# A nanobody against an alphaproteobacterial antibiotic biosynthesis monooxygenase

The target is an antibiotic biosynthesis monooxygenase from Alphaproteobacteria, or possibly one domain of it: MVFEIARLTIDPPRAAEFEAAVAQAESLFRADAGCTGFALQRVEEEAGGYQLVVGWTSIAAHNDVFRATQNFQDWRALAGPFFTEPPQVIHTSTVIGTVSIA

The starting binder is a 119-residue nanobody: QVKLQESGGGLVQPGESLTLSCAVSVRLLDTYEMGWYRQAPGKQREMVASIKDDGTTYYLDSVKGRFTVSRDNTKNTVKLQMNSLKPEDTAIYYCNAWMLRRGGFHPYWGQGTQVTVSS

Structure prediction before any mutation:
Amino acid sequence: MVFEIARLTIDPPRAAEFEAAVAQAESLFRADAGCTGFALQRVEEEAGGYQLVVGWTSIAAHNDVFRATQNFQDWRALAGPFFTEPPQVIHTSTVIGTVSIA
Amino acid sequence: QVKLQESGGGLVQPGESLTLSCAVSVRLLDTYEMGWYRQAPGKQREMVASIKDDGTTYYLDSVKGRFTVSRDNTKNTVKLQMNSLKPEDTAIYYCNAWMLRRGGFHPYWGQGTQVTVSS
């Protein structure tokens, strides 16, 4: 059980349009058997800064299975036009405490 | 104008090797991720292998250990080394690039090259 943490940067005037595109893309992630949760977070200190948080059963479920699907390509087609920088992606495991996304 | 051109496809016997090459009309330093996709008749297109600007690679599970993706920024090429080819690897193989261009992050596709592994 891991979290994908993707830092996304967009042009601030396009924020509402971007958020709508991510909302439209949510089902692409949730249809994947390896997806355990999905959230888009706004970075409060940075206009146009976002963090996409996706739960995965494993790193391989994200990198080897989901990335190979048409849904992943559809996600990039929906969101990619908004990115002003390439996404920065890491994976985390919860070591102390509880973090829950659905 | 960004253009991607695949080469190296052909007809081979099971167990043989092929090298696919993708020539890119812009500097590879301007790309975020390059990759190879394939589509067999009656199937959806699937990612086979990709390589990011930082050298990170991703592989379809069924080709791990047999296929290797690489990029050569000085020749503006991306290659797919395909070893131990099997009939199920038969498909049209497409080169793909993701680039940050004016107006956002966008994909570019080649025309495809046929790989046929006899059965």

The site comprises helical target residues between Asn63 and Pro81, with loop residues including Phe83 through Pro86. The nanobody's Glu33 forms salt bridges with target Arg67 and Arg76, its framework and CDR2 meet the stretch from Asn63 to Gln73, and CDR3 reaches from Arg76 into the loop. Numbering is sequential along each chain, not an antibody scheme.

All structures and binding effects here are computed predictions, not experimental measurements. Each design is built on and compared with the best so far, the current lead. Mutations are always in the nanobody.

## CDR2 and CDR3 across the site

The first design combines Tyr58Glu in CDR2 with Leu100Val in CDR3, and computed binding goes down sharply. Tyr58 lay against target Asn63 and Arg67, and Leu100 against Thr84; the variant has no reliable placement. Both mutations remove packing surface, and Glu58 would bring an acid near target Asp64, but either could be responsible.

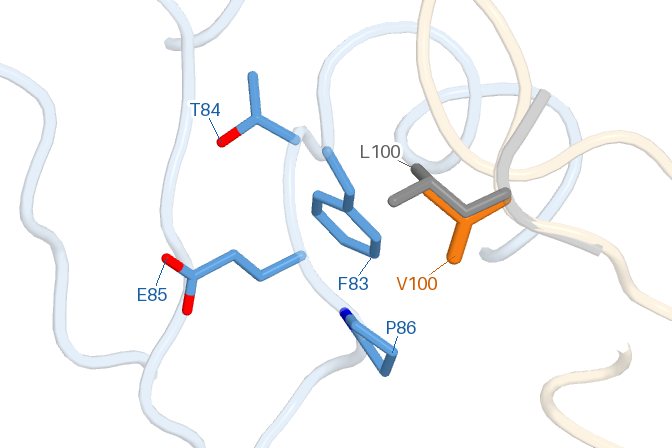
Leu100Val on the earlier design's pose near target Phe83 to Pro86, with the old side chain gray, the new one orange and target residues blue. The close-ups each come from a single predicted structure, whose polar contacts are dashed; the text follows the consensus of the predictions, so the two can differ.

Thr31Val in CDR1 with Trp98Phe in CDR3 gives a large predicted gain. Position 31 has no consistent target contact before or after, while Phe98 rests on target Arg76 as tryptophan did. Nanobody Phe105 adds contacts with target Glu85 and Pro86, although Tyr32 loses its hydrogen bond to the target's Pro87 backbone and Leu100 loosens from Thr84. The smaller ring may let CDR3 settle differently, though neither mutation is tested alone. This becomes the current lead.

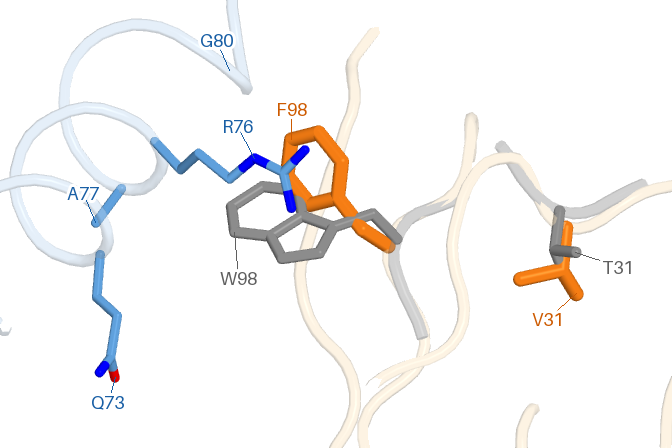
Trp98Phe and Thr31Val, with target Gln73, Arg76, Ala77 and Gly80.

With Ser50Gly in CDR2 and Gly104Leu in CDR3, the modelled interface deteriorates badly. Ser50 only grazed target Arg67, and Gly104 skimmed Gly80, Pro81 and Phe83; now the complex cannot be modelled with confidence. Leucine may crowd the target or block a bend that glycine allows, although losing Ser50 could matter too.

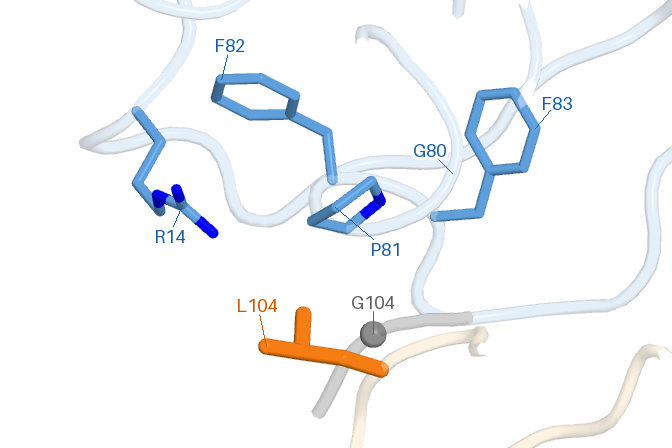
Gly104Leu, with target Gly80, Pro81, Phe82 and Phe83.

## CDR1 at the target's prolines

Tyr32Phe in CDR1 leaves computed binding about the same. Phenylalanine sits against target Pro86 and Pro87 just as tyrosine does. The hydroxyl, no longer holding a hydrogen bond to the target in the current lead, appears dispensable. The lead keeps Tyr32.

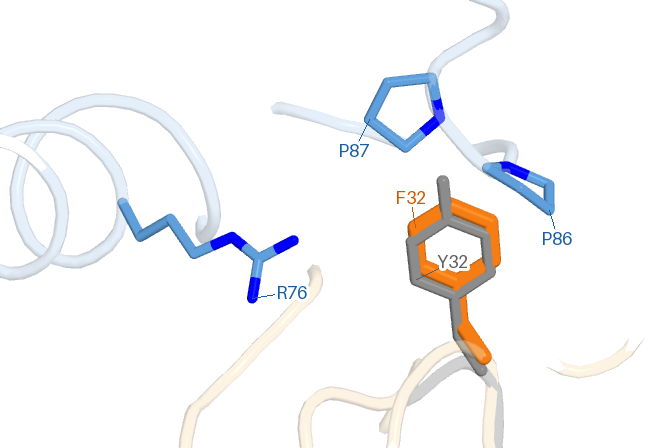
Tyr32Phe, with target Arg76, Pro86 and Pro87.

Tyr32Lys, at the same position, makes a far poorer predicted binder. The ring that covered target Pro86 and Pro87 is gone, and no dependable binding mode emerges. Prolines stack well against aromatic faces, which lysine cannot supply, and its positive charge may also be unwelcome near target Arg76.

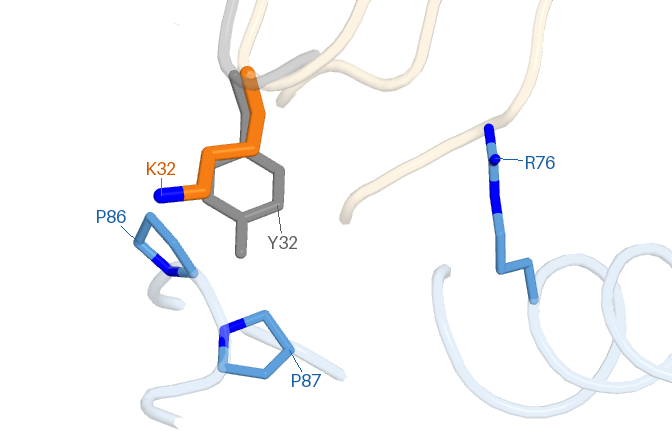
Tyr32Lys, with target Arg76, Pro86 and Pro87.

Pairing Tyr32Phe with Lys52Leu in CDR2 brings no real predicted change. Phe32 again keeps the proline contacts. Lys52 had no stable partner on the target, and leucine merely brushes Arg67, apparently too lightly to count. Neither mutation is kept.

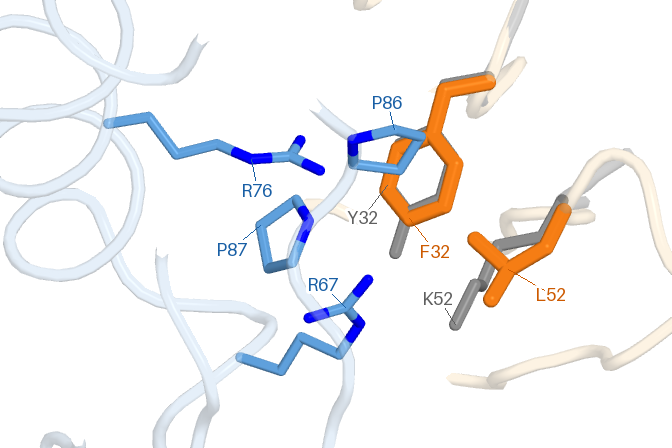
Tyr32Phe and Lys52Leu, with target Arg67, Arg76, Pro86 and Pro87.

## CDR3 at Arg76 and Gly80, and the edge of CDR2

Phe98Ser in CDR3 causes a large predicted loss. Phenylalanine lay against target Arg76, whereas the serine variant finds no convincing position on the target. An aromatic ring offers a broad face to arginine's long side chain and flat, charged tip, and serine is presumably too small to replace it.

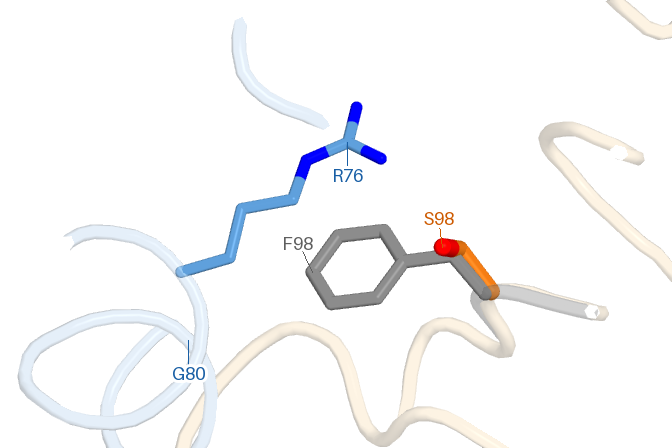
Phe98Ser on the earlier design's pose, with target Arg76 and Gly80.

The next design, Phe105Asp in CDR3, is predicted to bind much more weakly. Phe105 made a backbone-to-backbone hydrogen bond with target Gly80 and nestled among Gly80, Phe83, Glu85 and Pro86. With aspartate, the placement becomes uncertain. The likely trouble is a short, charged group in a largely nonpolar niche, with acidic Glu85 alongside.

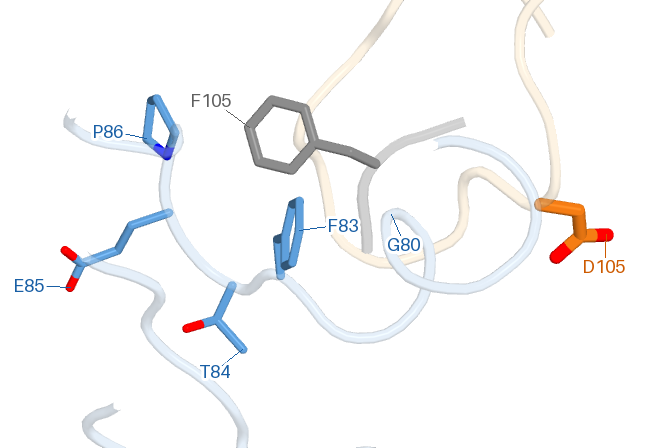
Phe105Asp on the earlier design's pose, with target Gly80 and Phe83 to Pro86.

When Phe98Asn and Phe105Met are combined in CDR3, computed binding goes down. Asn98 hardly reaches target Arg76. Met105 preserves the Gly80 hydrogen bond and the packing against Gly80, Phe83 and Pro86, but loses Glu85. Nanobody Tyr32 regains its bond to target Pro87, and Leu100 meets Thr84 and Glu85, without making up the difference. Methionine seems a passable hydrophobic substitute, though its cost cannot be separated from that of Asn98.

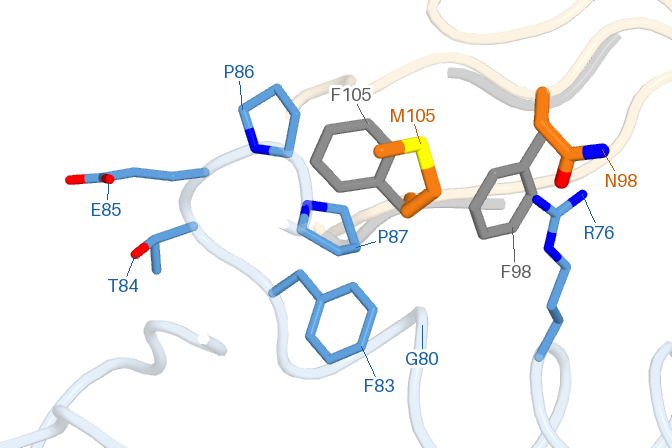
Phe105Met and Phe98Asn, with target Arg76, Gly80, Phe83, Glu85 and Pro86.

Tyr59Phe in CDR2 makes essentially no difference to predicted binding. Either ring has only a glancing contact with target Asp64, so the hydroxyl probably contributes little at this edge. Tyr59 stays.

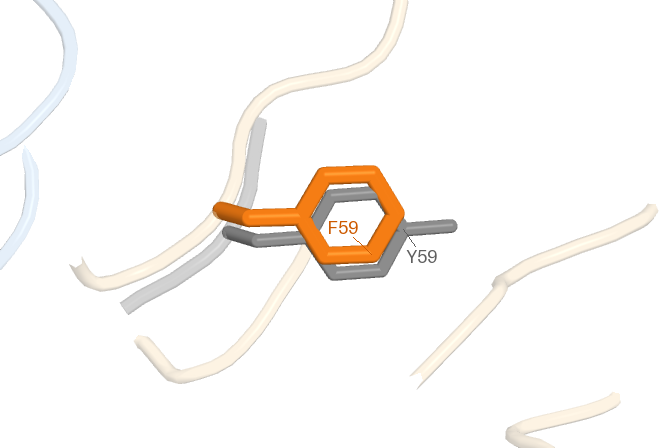
Tyr59Phe, with no target residue close enough to be drawn.

For Phe98Asp with Phe105Tyr in CDR3, the predicted loss is large. The phenylalanines engaged target Arg76 and the niche beside Gly80, and no trustworthy complex is modelled without them. Aspartate could in principle pair with Arg76, but like serine and asparagine it lacks a ring. The added hydroxyl at 105 might also fit poorly; this pair cannot tell us.

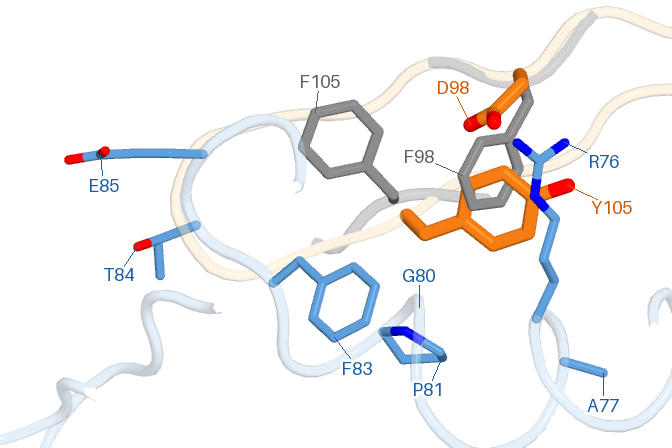
Phe105Tyr and Phe98Asp on the earlier design's pose, with target Arg76, Gly80, Phe83 and Glu85.

Gly103Asn with His106Phe, both in CDR3, yields a poorer predicted binder. Gly103 lightly touched target Pro81, Phe83 and Thr84, while Asn103 skims Arg14 and Pro81. Phe106 leans on Pro81 as histidine did. These small shifts do not clearly explain the loss, although replacing glycine may restrict the loop.

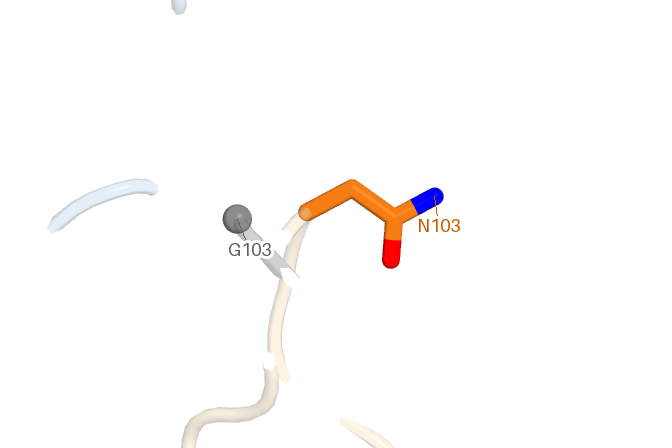
Gly103Asn, with no target residue near enough to appear.

## CDR2 beside Asp64 and Arg67

Tyr58Ile and Tyr59Trp together in CDR2 send computed binding steeply down. Ile58 still meets target Asn63 and Arg67, and Trp59 remains marginal at Asp64. Nanobody Tyr32 recovers its bond to target Pro87 and Trp109 reaches Gln73, while Lys52 approaches the like-charged Arg67. The contacts hardly account for so large a drop; perhaps branched isoleucine covers the arginine less well than a flat ring.

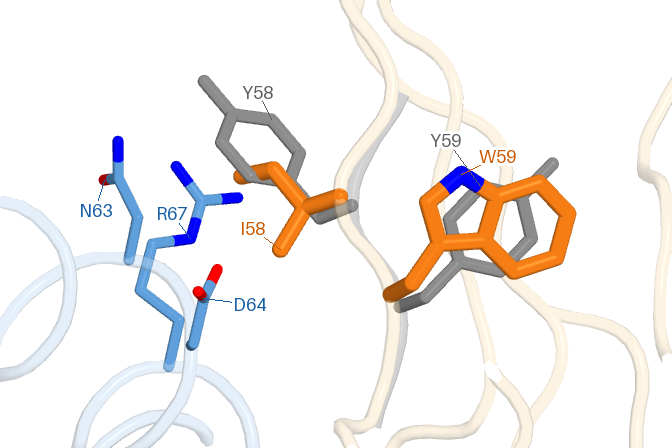
Tyr58Ile and Tyr59Trp, with target Asn63, Asp64 and Arg67.

With Tyr58Phe alone, the modelled interface improves. The ring stays on target Arg67 and trades Asn63 for Asp64, and framework Arg45 of the nanobody gains a hydrogen bond to target Gln73. The gain comes even though Tyr32 loses contact with target Pro87 and Lys52 again nears Arg67. Removing the hydroxyl plausibly lets the ring, and the framework with it, seat better. This is now the current lead.

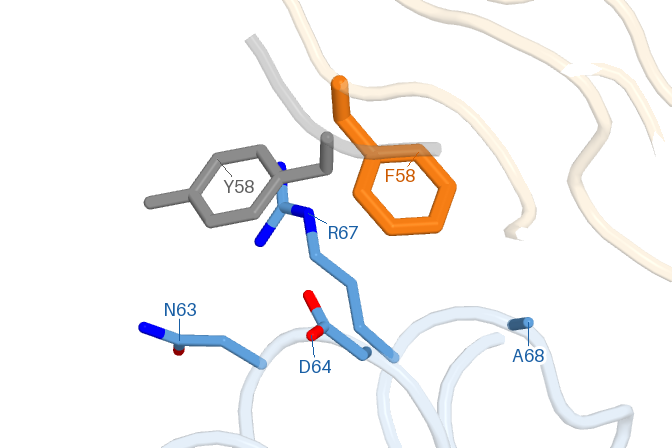
Tyr58Phe, with target Asn63, Asp64, Arg67 and Ala68.

## CDR3 from Arg76 to Thr84

A design carrying Phe98Tyr and Pro107Asp in CDR3 is predicted to bind more tightly. Tyr98 keeps a ring against target Arg76. Pro107 rested on target Ala77, whereas Asp107 forms a salt bridge with Arg76. In the nanobody framework, Tyr37 gains a hydrogen bond to that arginine, and Arg45 a backbone hydrogen bond with target Gln70. Adding an acid while retaining the ring is an attractive explanation, but the mutations are not separated. Both pass into the current lead.

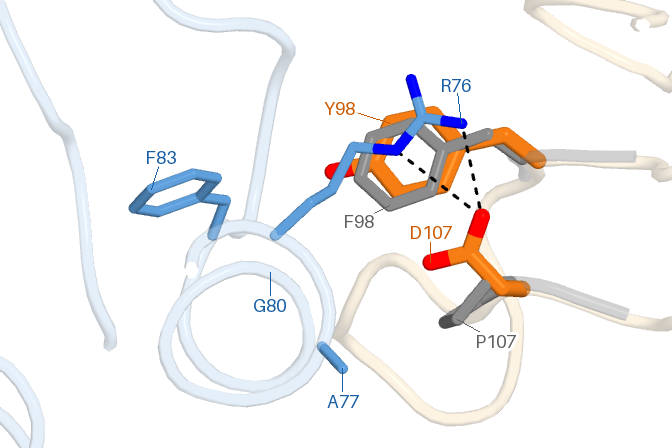
Phe98Tyr and Pro107Asp, with target Arg76, Ala77, Gly80 and Phe83.

After His106Tyr in CDR3, computed binding holds roughly level. Tyrosine lies against target Pro81 just as histidine does, suggesting that either ring serves and extra size adds little. His106 is retained.

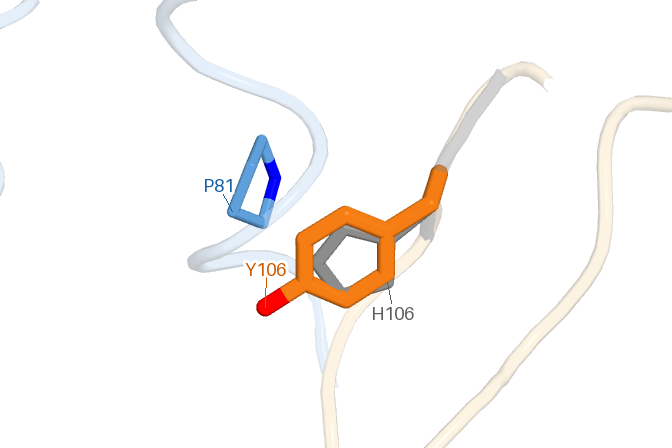
His106Tyr, with target Pro81.

Gly104Glu with Phe105Pro in CDR3 produces a much poorer predicted binder. Gly104 ran close to target Gly80, Pro81 and Phe83, and Phe105 filled the adjoining niche; the variant has no well-defined docking. Proline lacks both the aromatic ring and the backbone NH that could bond to Gly80, while glutamate adds bulk and charge where there was no side chain. Either might suffice.

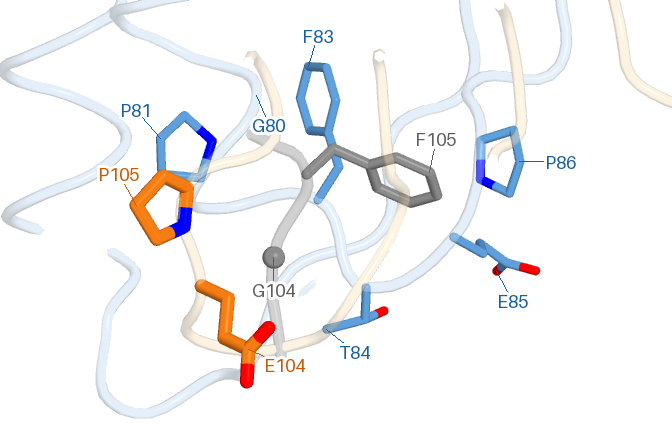
Phe105Pro and Gly104Glu on the earlier design's pose, with target Gly80, Pro81, Phe83, Glu85 and Pro86.

Leu100Tyr in CDR3 leaves the modelled interface about as good as before. Leucine was only in passing contact with target Phe83 and Thr84, and tyrosine sits more fully against Thr84. That extra contact seems to be worth little, and Leu100 stays.

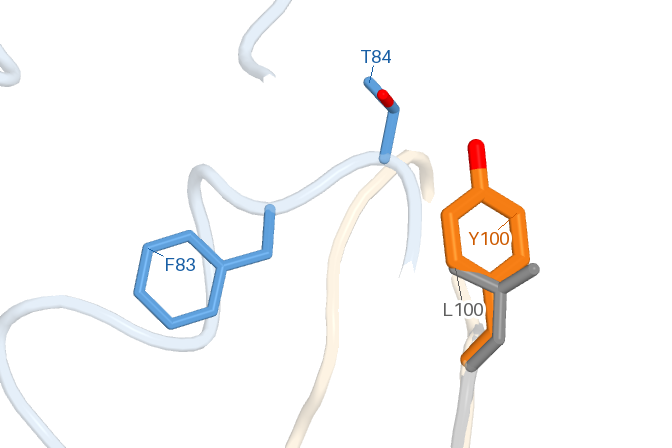
Leu100Tyr, with target Phe83 and Thr84.

## The whole interface

The best design overall is the lead that acquired Phe98Tyr and Pro107Asp. It differs from the start by Thr31Val, Tyr58Phe, Trp98Tyr and Pro107Asp, and is a far better predicted binder, with a confidently modelled interface.

Its sequence is: QVKLQESGGGLVQPGESLTLSCAVSVRLLDVYEMGWYRQAPGKQREMVASIKDDGTTFYLDSVKGRFTVSRDNTKNTVKLQMNSLKPEDTAIYYCNAYMLRRGGFHDYWGQGTQVTVSS

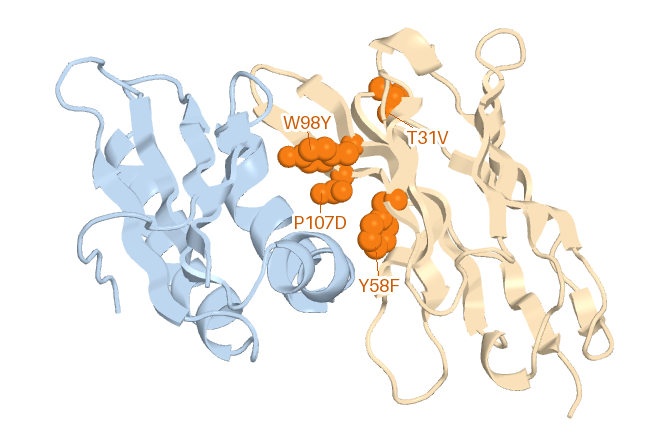
The final complex, with the target pale blue, the binder pale orange and side chains that differ from the start as orange spheres.

The predictions favor a binder that surrounds target Arg76, with an aromatic ring at 98, acids at 33 and 107, and a hydrogen bond from Tyr37. They also favor phenylalanine at 58 against target Arg67, tyrosine or phenylalanine at 32 against Pro86, and phenylalanine at 105 in the niche by Phe83, its backbone bonded to Gly80. Framework residues 44, 45 and 47 add contacts with target Ala68, Gln70 and Gln73, though they are never varied.

Predicted binding is little affected by the aromatic swaps Tyr59Phe, His106Tyr and Leu100Tyr, or by leucine at 52. The changes to avoid, by these predictions, are small polar residues at 98 and replacing the rings at 32 or 105 with charges. Designs that lose the ring at 58, put proline at 105, or replace Gly103 or Gly104 also fare worse, but each carries a second mutation, so those warnings are less certain.